Student: The target is an archaeal DUF5655 domain-containing protein: MSKSLNDIYDKLINALYLKYKHIIKRVTSQYRGNRIIKVRIIFLDNSFLDIFWSSSGKYSLHWERRHIDNTLYRYDNAPHWKDIPTFPKHFHNGSEDNVTISNLPDNPFEAIMQFLDFIAHMLMKK

The starting minibinder is: SLAALARAFIEDEVPPELLDEDERSDPSILVIAVTDQDGNIEVVYDGDRTASFRNEAAFRAFLDSL

Predicted complex (target, then binder):
């Protein structure tokens, strides 16, 4: 069994408030029983990051901006993009159609932190 | 509102191909928790019921009670 969002949740929440507090408006989490299904981090510009990471290693890290500037950024490993060298993992870079390699680490906490650093950098440029 | 925020979050579902079978069939009560920057937690569960907690320990005890 690989690590899941449930395994790293407390560490994630602590890191959000220690490192990313300045860009976060709200954190929303979806539970069934004691299992965390999905986390939504809403940023100050009203874009949001949806985090899903199962115990089997399936994941989606989706930064939604289409209501702001018609863009989205998503890392996921759904096995749809066989021609991408990092298959099944891939990156939707700015739009659904623009699919590239994924350089995310396989560790859930490290992957989420790496994407949050990308998001924080992008939000400061805007 | 909290209820509107919770509904929007639920409506943006995880794609089915990413869910494991036990996740797709889990009958447990759905709980939406909203945490603010001060660590306060507000909850919507069982459709439209709400609760509030000042810390993670109280919230986790609540989850265990369901």
């Amino acid at each position: 069994m690989s690590k899941s969002l449930n395994d790293i949740y407390d560490k994630l929440i602590n890191a959000l408030y220690l490192k990313y507090k300045h860009i976060i408006k709200r954190v929303t989490s979806q539970y069934r029983g004691n299992r965390i299904i999905k986390v939504r981090i809403i940023f100050l510009d009203n874009s949001f990051l949806d985090i899903f990471w199962s115990s089997s290693g399936k994941y989606s890290l989706h930064w939604e901006r289409r209501h702001i500037d018609n863009t989205l950024y998503r890392y996921d490993n759904a096995p749809h993009w066989k021609d991408i060298p990092t298959f099944p993992k891939h990156f939707h870079n700015g739009s659904e159609d623009n699919v590239t390699i994924s350089n995310l680490p396989d560790n859930p906490f490290e992957a989420i932190m790496q994407f949050l650093d990308f998001i924080a950098h992008m939000l400061m440029k805007k | 509102s909290l209820a509107a925020l919770a509904r929007a979050f639920i409506e943006d579902e995880v794609p089915p191909e990413l869910l494991d079978e036990d996740e797709r069939s889990d009958p447990s009560i759905l709980v939406i928790a909203v945490t603010d920057q001060d660590g306060n937690i507000e909850v919507v569960y069982d459709g439209d019921r709400t609760a509030s907690f000042r810390n993670e320990a109280a919230f986790r005890a609540f989850l265990d009670s369901l």

Tutor: The structures and effects on binding all come from computer predictions, so they are presumably sensible guesses, but none is measured.

Student: With the starting binder as the template, what does Leu30→Thr + Val34→Lys do?

Tutor: Predicted binding is reduced. Thr30 still rests on the target's Gln30, but trades leucine's packing against target Arg32 for a hydrogen bond. Lys34 keeps valine's contacts with target Arg26 and Thr28, while bringing a positive charge near that arginine. Either edit could be responsible, and neither is kept.

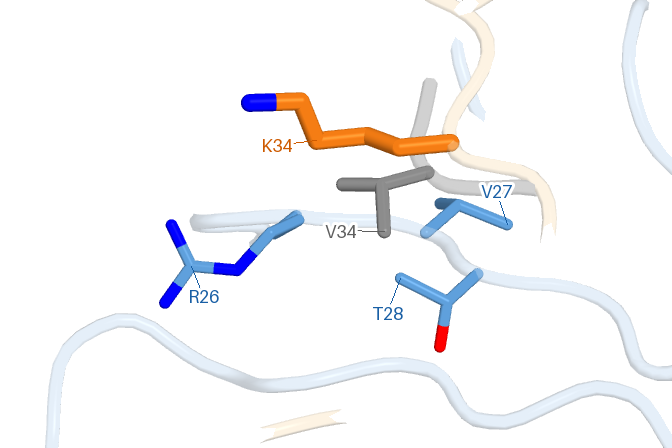
Val34→Lys beside target Arg26, Val27 and Thr28, with the old side chain gray, the new one orange and target residues blue. Throughout, dashed lines are the polar contacts of just the one model drawn; the text counts only contacts that most of the models share.

Student: What about Asp26→Pro?

Tutor: That is predicted to be very harmful. In this binder loop, Asp26 lies against target Arg32 and forms a salt bridge with target Arg35. Proline does neither, and the binder's nearby Ser28 also lets go of Arg32. Losing the charge and stiffening the backbone may both contribute.

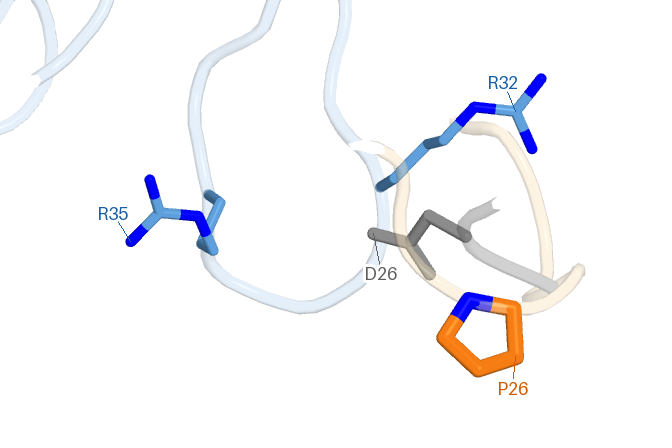
Asp26→Pro with target Arg32 and Arg35.

Student: How does Leu19→Phe fare?

Tutor: Predicted binding is weaker. Leu19 sits in a loop against target Phe52. Phenylalanine keeps that contact and reaches target Ile37, while the salt bridge to target Arg35 passes from the binder's Asp22 to Glu23. The larger ring may shift the loop unfavorably, despite touching more of the target.

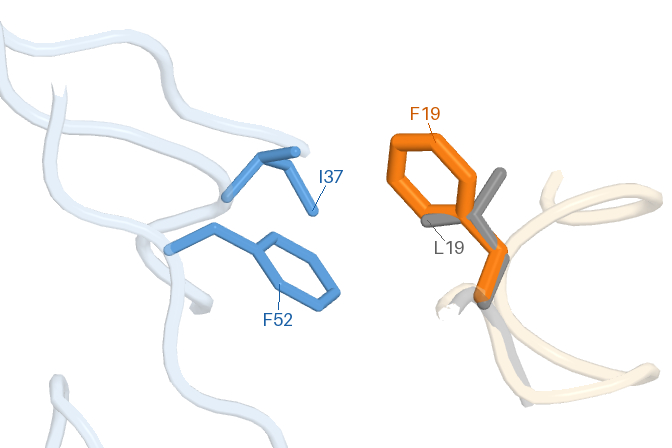
Leu19→Phe with target Ile37 and Phe52.

Student: And Ile10→Gly?

Tutor: It is predicted to be harmless, with no clear gain, so the template stays. Ile10, in the first helix, only grazes target Gln30. With glycine that contact goes, as does the one between binder Ile32 and the same glutamine, suggesting that neither matters much.

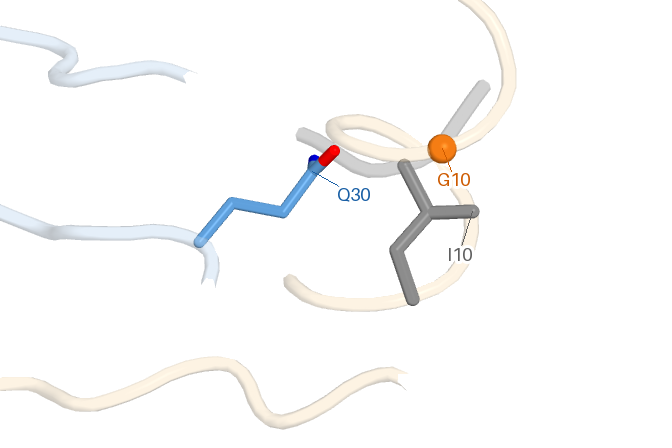
Ile10→Gly with target Gln30.

Student: What happens with Ala33→Asp + Leu63→Met?

Tutor: Predicted binding is greatly reduced, and the binder can no longer be placed reliably. Ala33 belongs to the binder's first strand, which pairs with a target strand. Its backbone hydrogen-bonds to target Ser29, and its methyl group meets target Tyr31, as does Leu63 from the third helix. Burying a charge there could be costly, but the edits aren't tested separately.

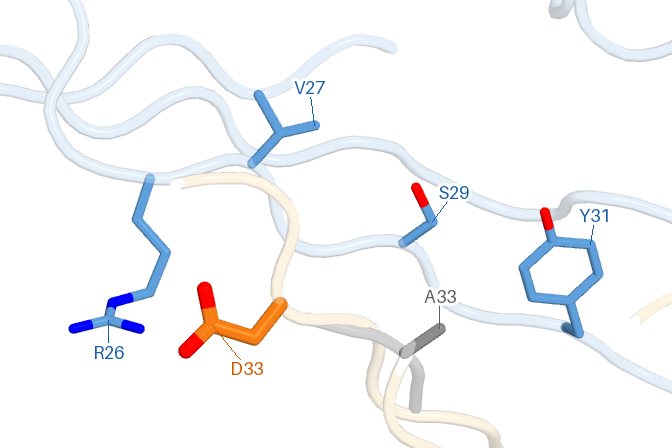
Ala33→Asp laid onto the earlier design's pose, with target Arg26, Val27, Ser29 and Tyr31.

Student: What does Asp20→Pro do?

Tutor: It is predicted to be severely harmful, leaving the binding arrangement uncertain. Asp20, in a loop, makes a hydrogen bond to target Ser56 and a salt bridge with target Lys58. Proline's side chain can offer neither, so the loop probably loses an anchor.

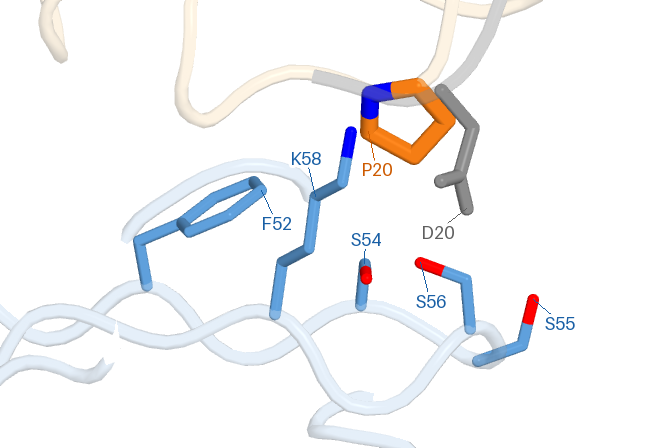
Asp20→Pro with target Phe52, Ser54, Ser55, Ser56 and Lys58.

Student: How about Asp26→Glu?

Tutor: Predicted binding is much weaker, and no dependable model of the complex emerges. Glutamate keeps the charge that pairs with target Arg35, but holds it one carbon farther out. Taken with the proline result, this suggests that the loop needs aspartate's particular geometry as well as its charge.

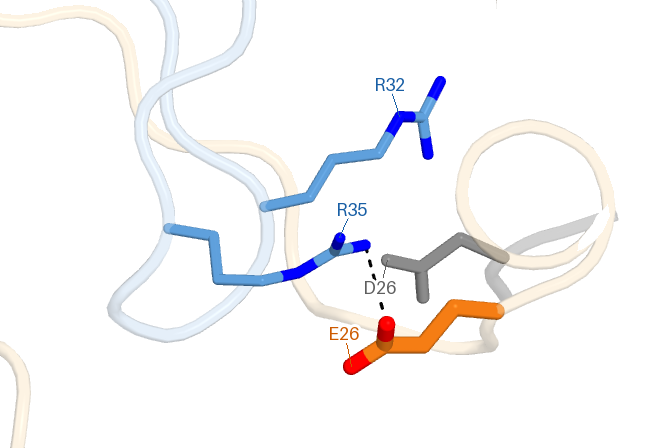
Asp26→Glu with target Arg32 and Arg35.

Student: And Glu56→Met?

Tutor: Predicted binding is improved. Glu56, in the third helix, sits near the target's negatively charged Asp10. Methionine removes that pairing of like charges and settles against target Tyr9. Both could help, and this design becomes the template.

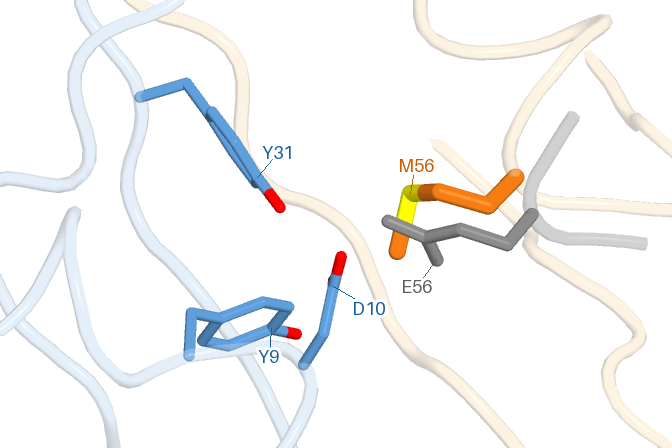
Glu56→Met with target Tyr9, Asp10 and Tyr31.

Student: What comes of Thr35→Ile + Val43→Ile?

Tutor: The pair is predicted to be helpful, and both edits are carried forward. Ile35, in the first strand, retains threonine's backbone hydrogen bonds to target Val27 and Tyr17, and takes over from Met56 in touching target Tyr9. Ile43, in the second strand, has no lasting target contact, just like valine. Hydrophobic contact at position 35 is a plausible explanation, though position 43 could act through the binder's own fold.

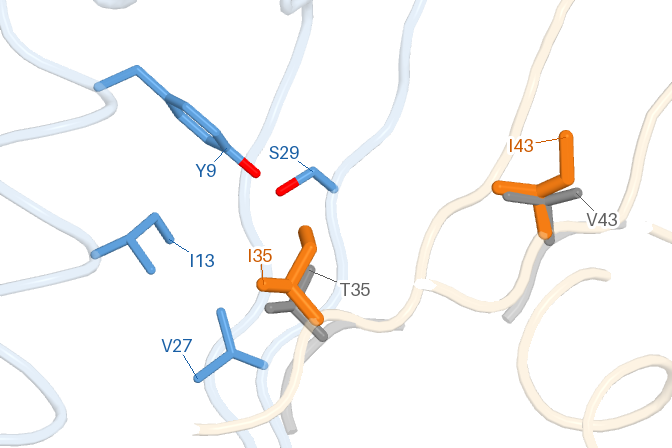
Thr35→Ile + Val43→Ile with target Tyr9, Ile13, Val27 and Ser29.

Student: What about Glu23→Gln?

Tutor: Predicted binding drops. In this template, Glu23 of the second helix lies against target Arg35 and forms a salt bridge with it. Neutral glutamine only brushes target Ile37, Phe52 and Ser54, and the binder's Asp26 loses its own bridge to Arg35. The acids here seem to hold that arginine together.

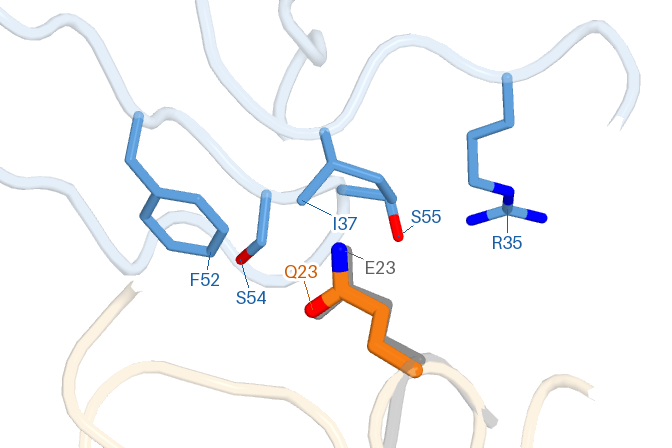
Glu23→Gln with target Arg35, Ile37, Phe52, Ser54 and Ser55.

Student: How does Ser25→Arg + Gln37→Ser turn out?

Tutor: Predicted binding is stronger, and this becomes the template. Position 25, in the second helix, stays clear of the target with either residue. The smaller Ser37, in a loop, meets target Tyr17 as glutamine does. Binder Leu5 gains a contact with target Ile42, but the contacts don't clearly explain the improvement.

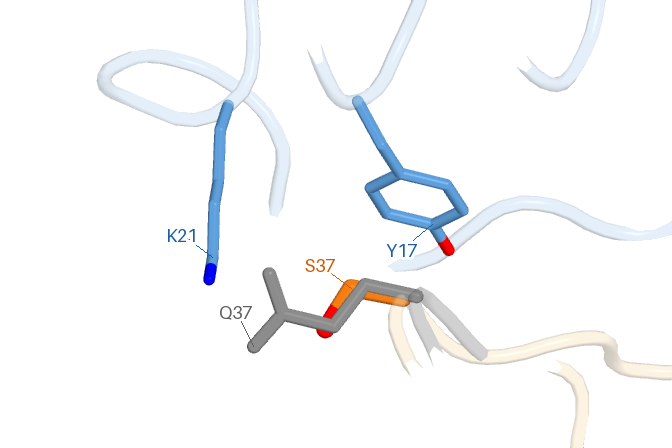
Gln37→Ser with target Tyr17 and Lys21.

Student: And Ile29→Asp?

Tutor: That is predicted to be harmful. Ile29, in the loop before the first strand, only skims target Tyr31, Arg32 and Gly33, and aspartate still skims the first two. The losses lie elsewhere: binder Leu5, Val14 and Glu17 part from target Ile42, Lys38 and His80, respectively. Isoleucine may therefore support the binder's shape.

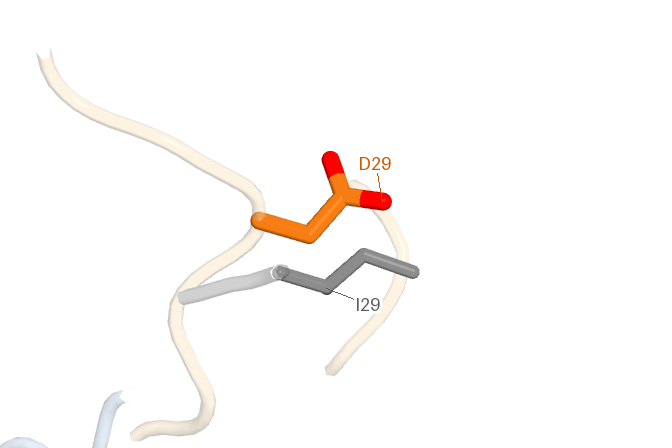
Ile29→Asp, with no target residue close enough to be drawn.

Student: What does Asp12→Gly + Asp22→Glu do?

Tutor: It reduces predicted binding. In the loop after the first helix, Gly12 keeps the backbone hydrogen bond to target Lys38 and avoids aspartate's closeness to target Asp50, but gives up a salt bridge with target Arg40. In the second helix, Glu22 loses aspartate's bridge to target Arg35. Either loss could account for the result.

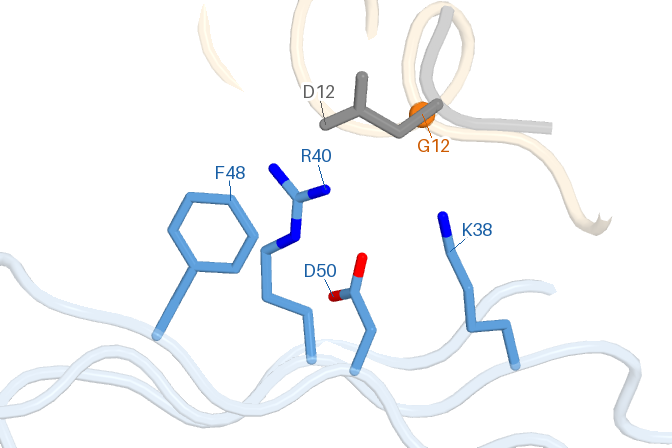
Asp12→Gly with target Lys38, Arg40, Phe48 and Asp50.

Student: What about Asp20→Thr?

Tutor: Predicted binding is far weaker. Threonine can form hydrogen bonds, yet it holds neither target Ser56 nor Lys58. The binder's Leu5 and Phe9 also lose some packing, and its Glu23 now pairs with target Arg32. Both replacements tried here remove the carboxylate, which suggests that this group secures the loop.

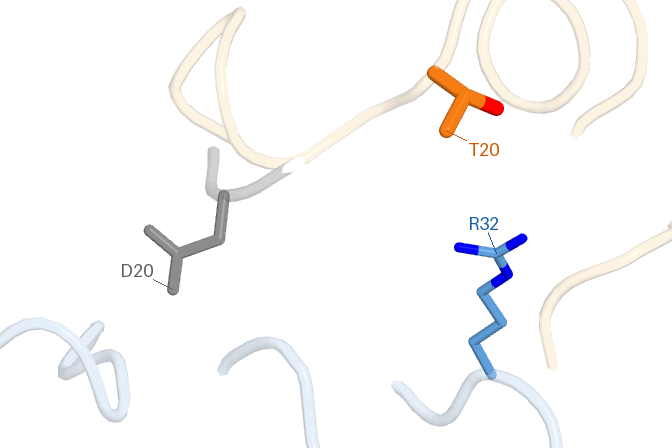
Asp20→Thr with target Arg32, the old binder laid onto the new pose.

Student: And Val14→Leu + Leu63→Ser?

Tutor: Together they are predicted to be very harmful. The loop residue Val14 touches target Lys38 and Phe52, whereas leucine keeps only Phe52. Leu63 covers target Tyr31, Gly33 and Asn34, whereas the small, polar serine hardly reaches Gly33. Uncovering the tyrosine looks costly, but the edit at position 14 may share the blame.

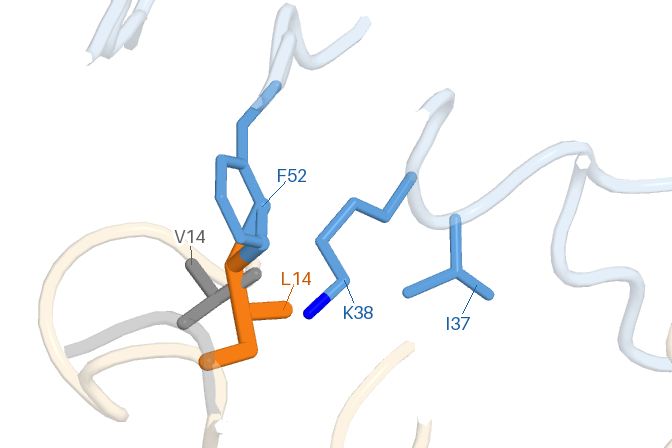
Val14→Leu with target Ile37, Lys38 and Phe52.

Student: How does Glu23→Gln + Ser37→Gln fare?

Tutor: Predicted binding is sharply reduced. In this template Glu23 rests on target Phe52, which glutamine only grazes, while position 37 meets target Tyr17 either way. Binder Leu5, Phe9 and Glu17 also lose contacts. Gln23 is again unfavorable in the predictions, though the template now shows no Glu23 salt bridge, so that bridge may not be the whole story. Restoring Gln37 may add to the loss.

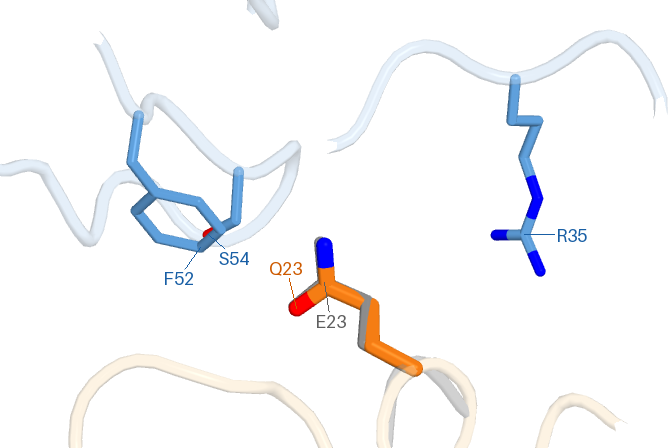
Glu23→Gln with target Arg35, Phe52 and Ser54.

Student: What happens with Ser28→Arg?

Tutor: It is predicted to be helpful, and it is kept. Arg28 preserves this loop's packing and backbone hydrogen bond with target Arg32, adds a hydrogen bond to that residue's backbone, and reaches target Gly33. The backbones of binder Phe9 and Asp22 also gain hydrogen bonds, to target Gln30 and Arg35. These gains apparently outweigh placing a positive charge near Arg35.

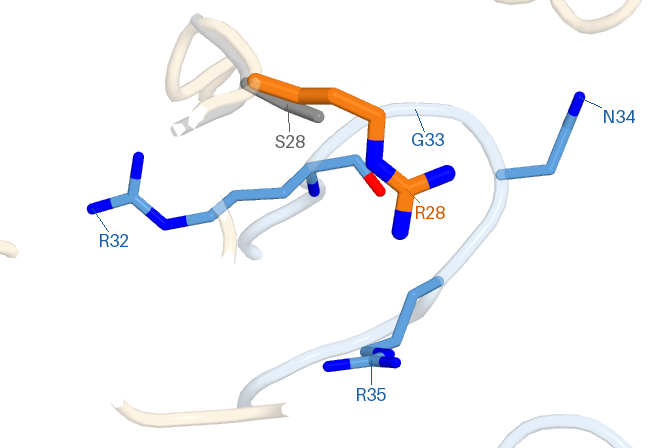
Ser28→Arg with target Arg32, Gly33, Asn34 and Arg35.

Student: Which design is best overall?

Tutor: The one carrying Ser25→Arg + Ser28→Arg + Thr35→Ile + Gln37→Ser + Val43→Ile + Glu56→Met. Its interface is modelled with confidence, and its predicted binding is much stronger than the starting binder's.

Its sequence is: SLAALARAFIEDEVPPELLDEDERRDPRILVIAVIDSDGNIEIVYDGDRTASFRNMAAFRAFLDSL

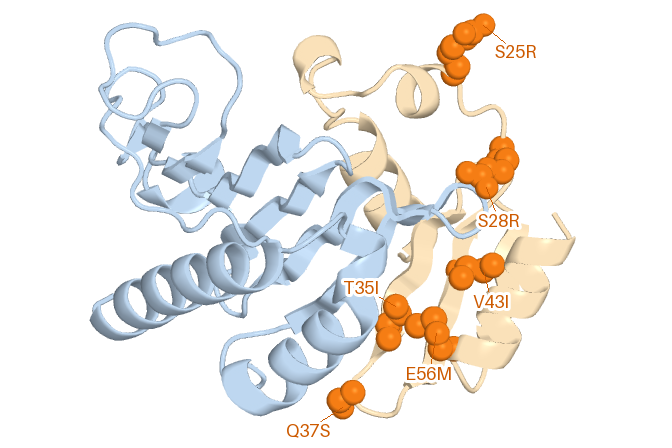
The whole final complex, with the target pale blue, the binder pale orange and side chains that differ from the start as orange spheres.

Student: So what does this target want from a binder?

Tutor: The predictions favor a strand that pairs through binder Val31, Ala33 and Ile35 with target Tyr31, Ser29 and Val27. Nonpolar side chains surround it: Ala33, Phe59 and Leu63 on target Tyr31, and Ile35 on target Tyr9. Binder Phe9 lies across the target's strands, while Val14, Leu18 and Leu19 gather on target Phe52. Several of these are never edited alone, so their importance is inferred from the structure.

The clearest preferences are for aspartate at binder position 20, facing target Ser56 and Lys58, and at position 26, facing target Arg32 and Arg35. Glutamate is favored over glutamine at 23, and arginine over serine at 28. Asp12 and Asp22 are probably worth keeping for their salt bridges to target Arg40 and Arg35.

The predictions argue against an acid at binder position 56 beside target Asp10, a bulky ring at 19, and aspartate in place of Ile29. Less certainly, they discourage charged or small polar replacements around target Tyr31. Keeping a charge is no guarantee either, since at position 26 even glutamate is predicted to be very harmful.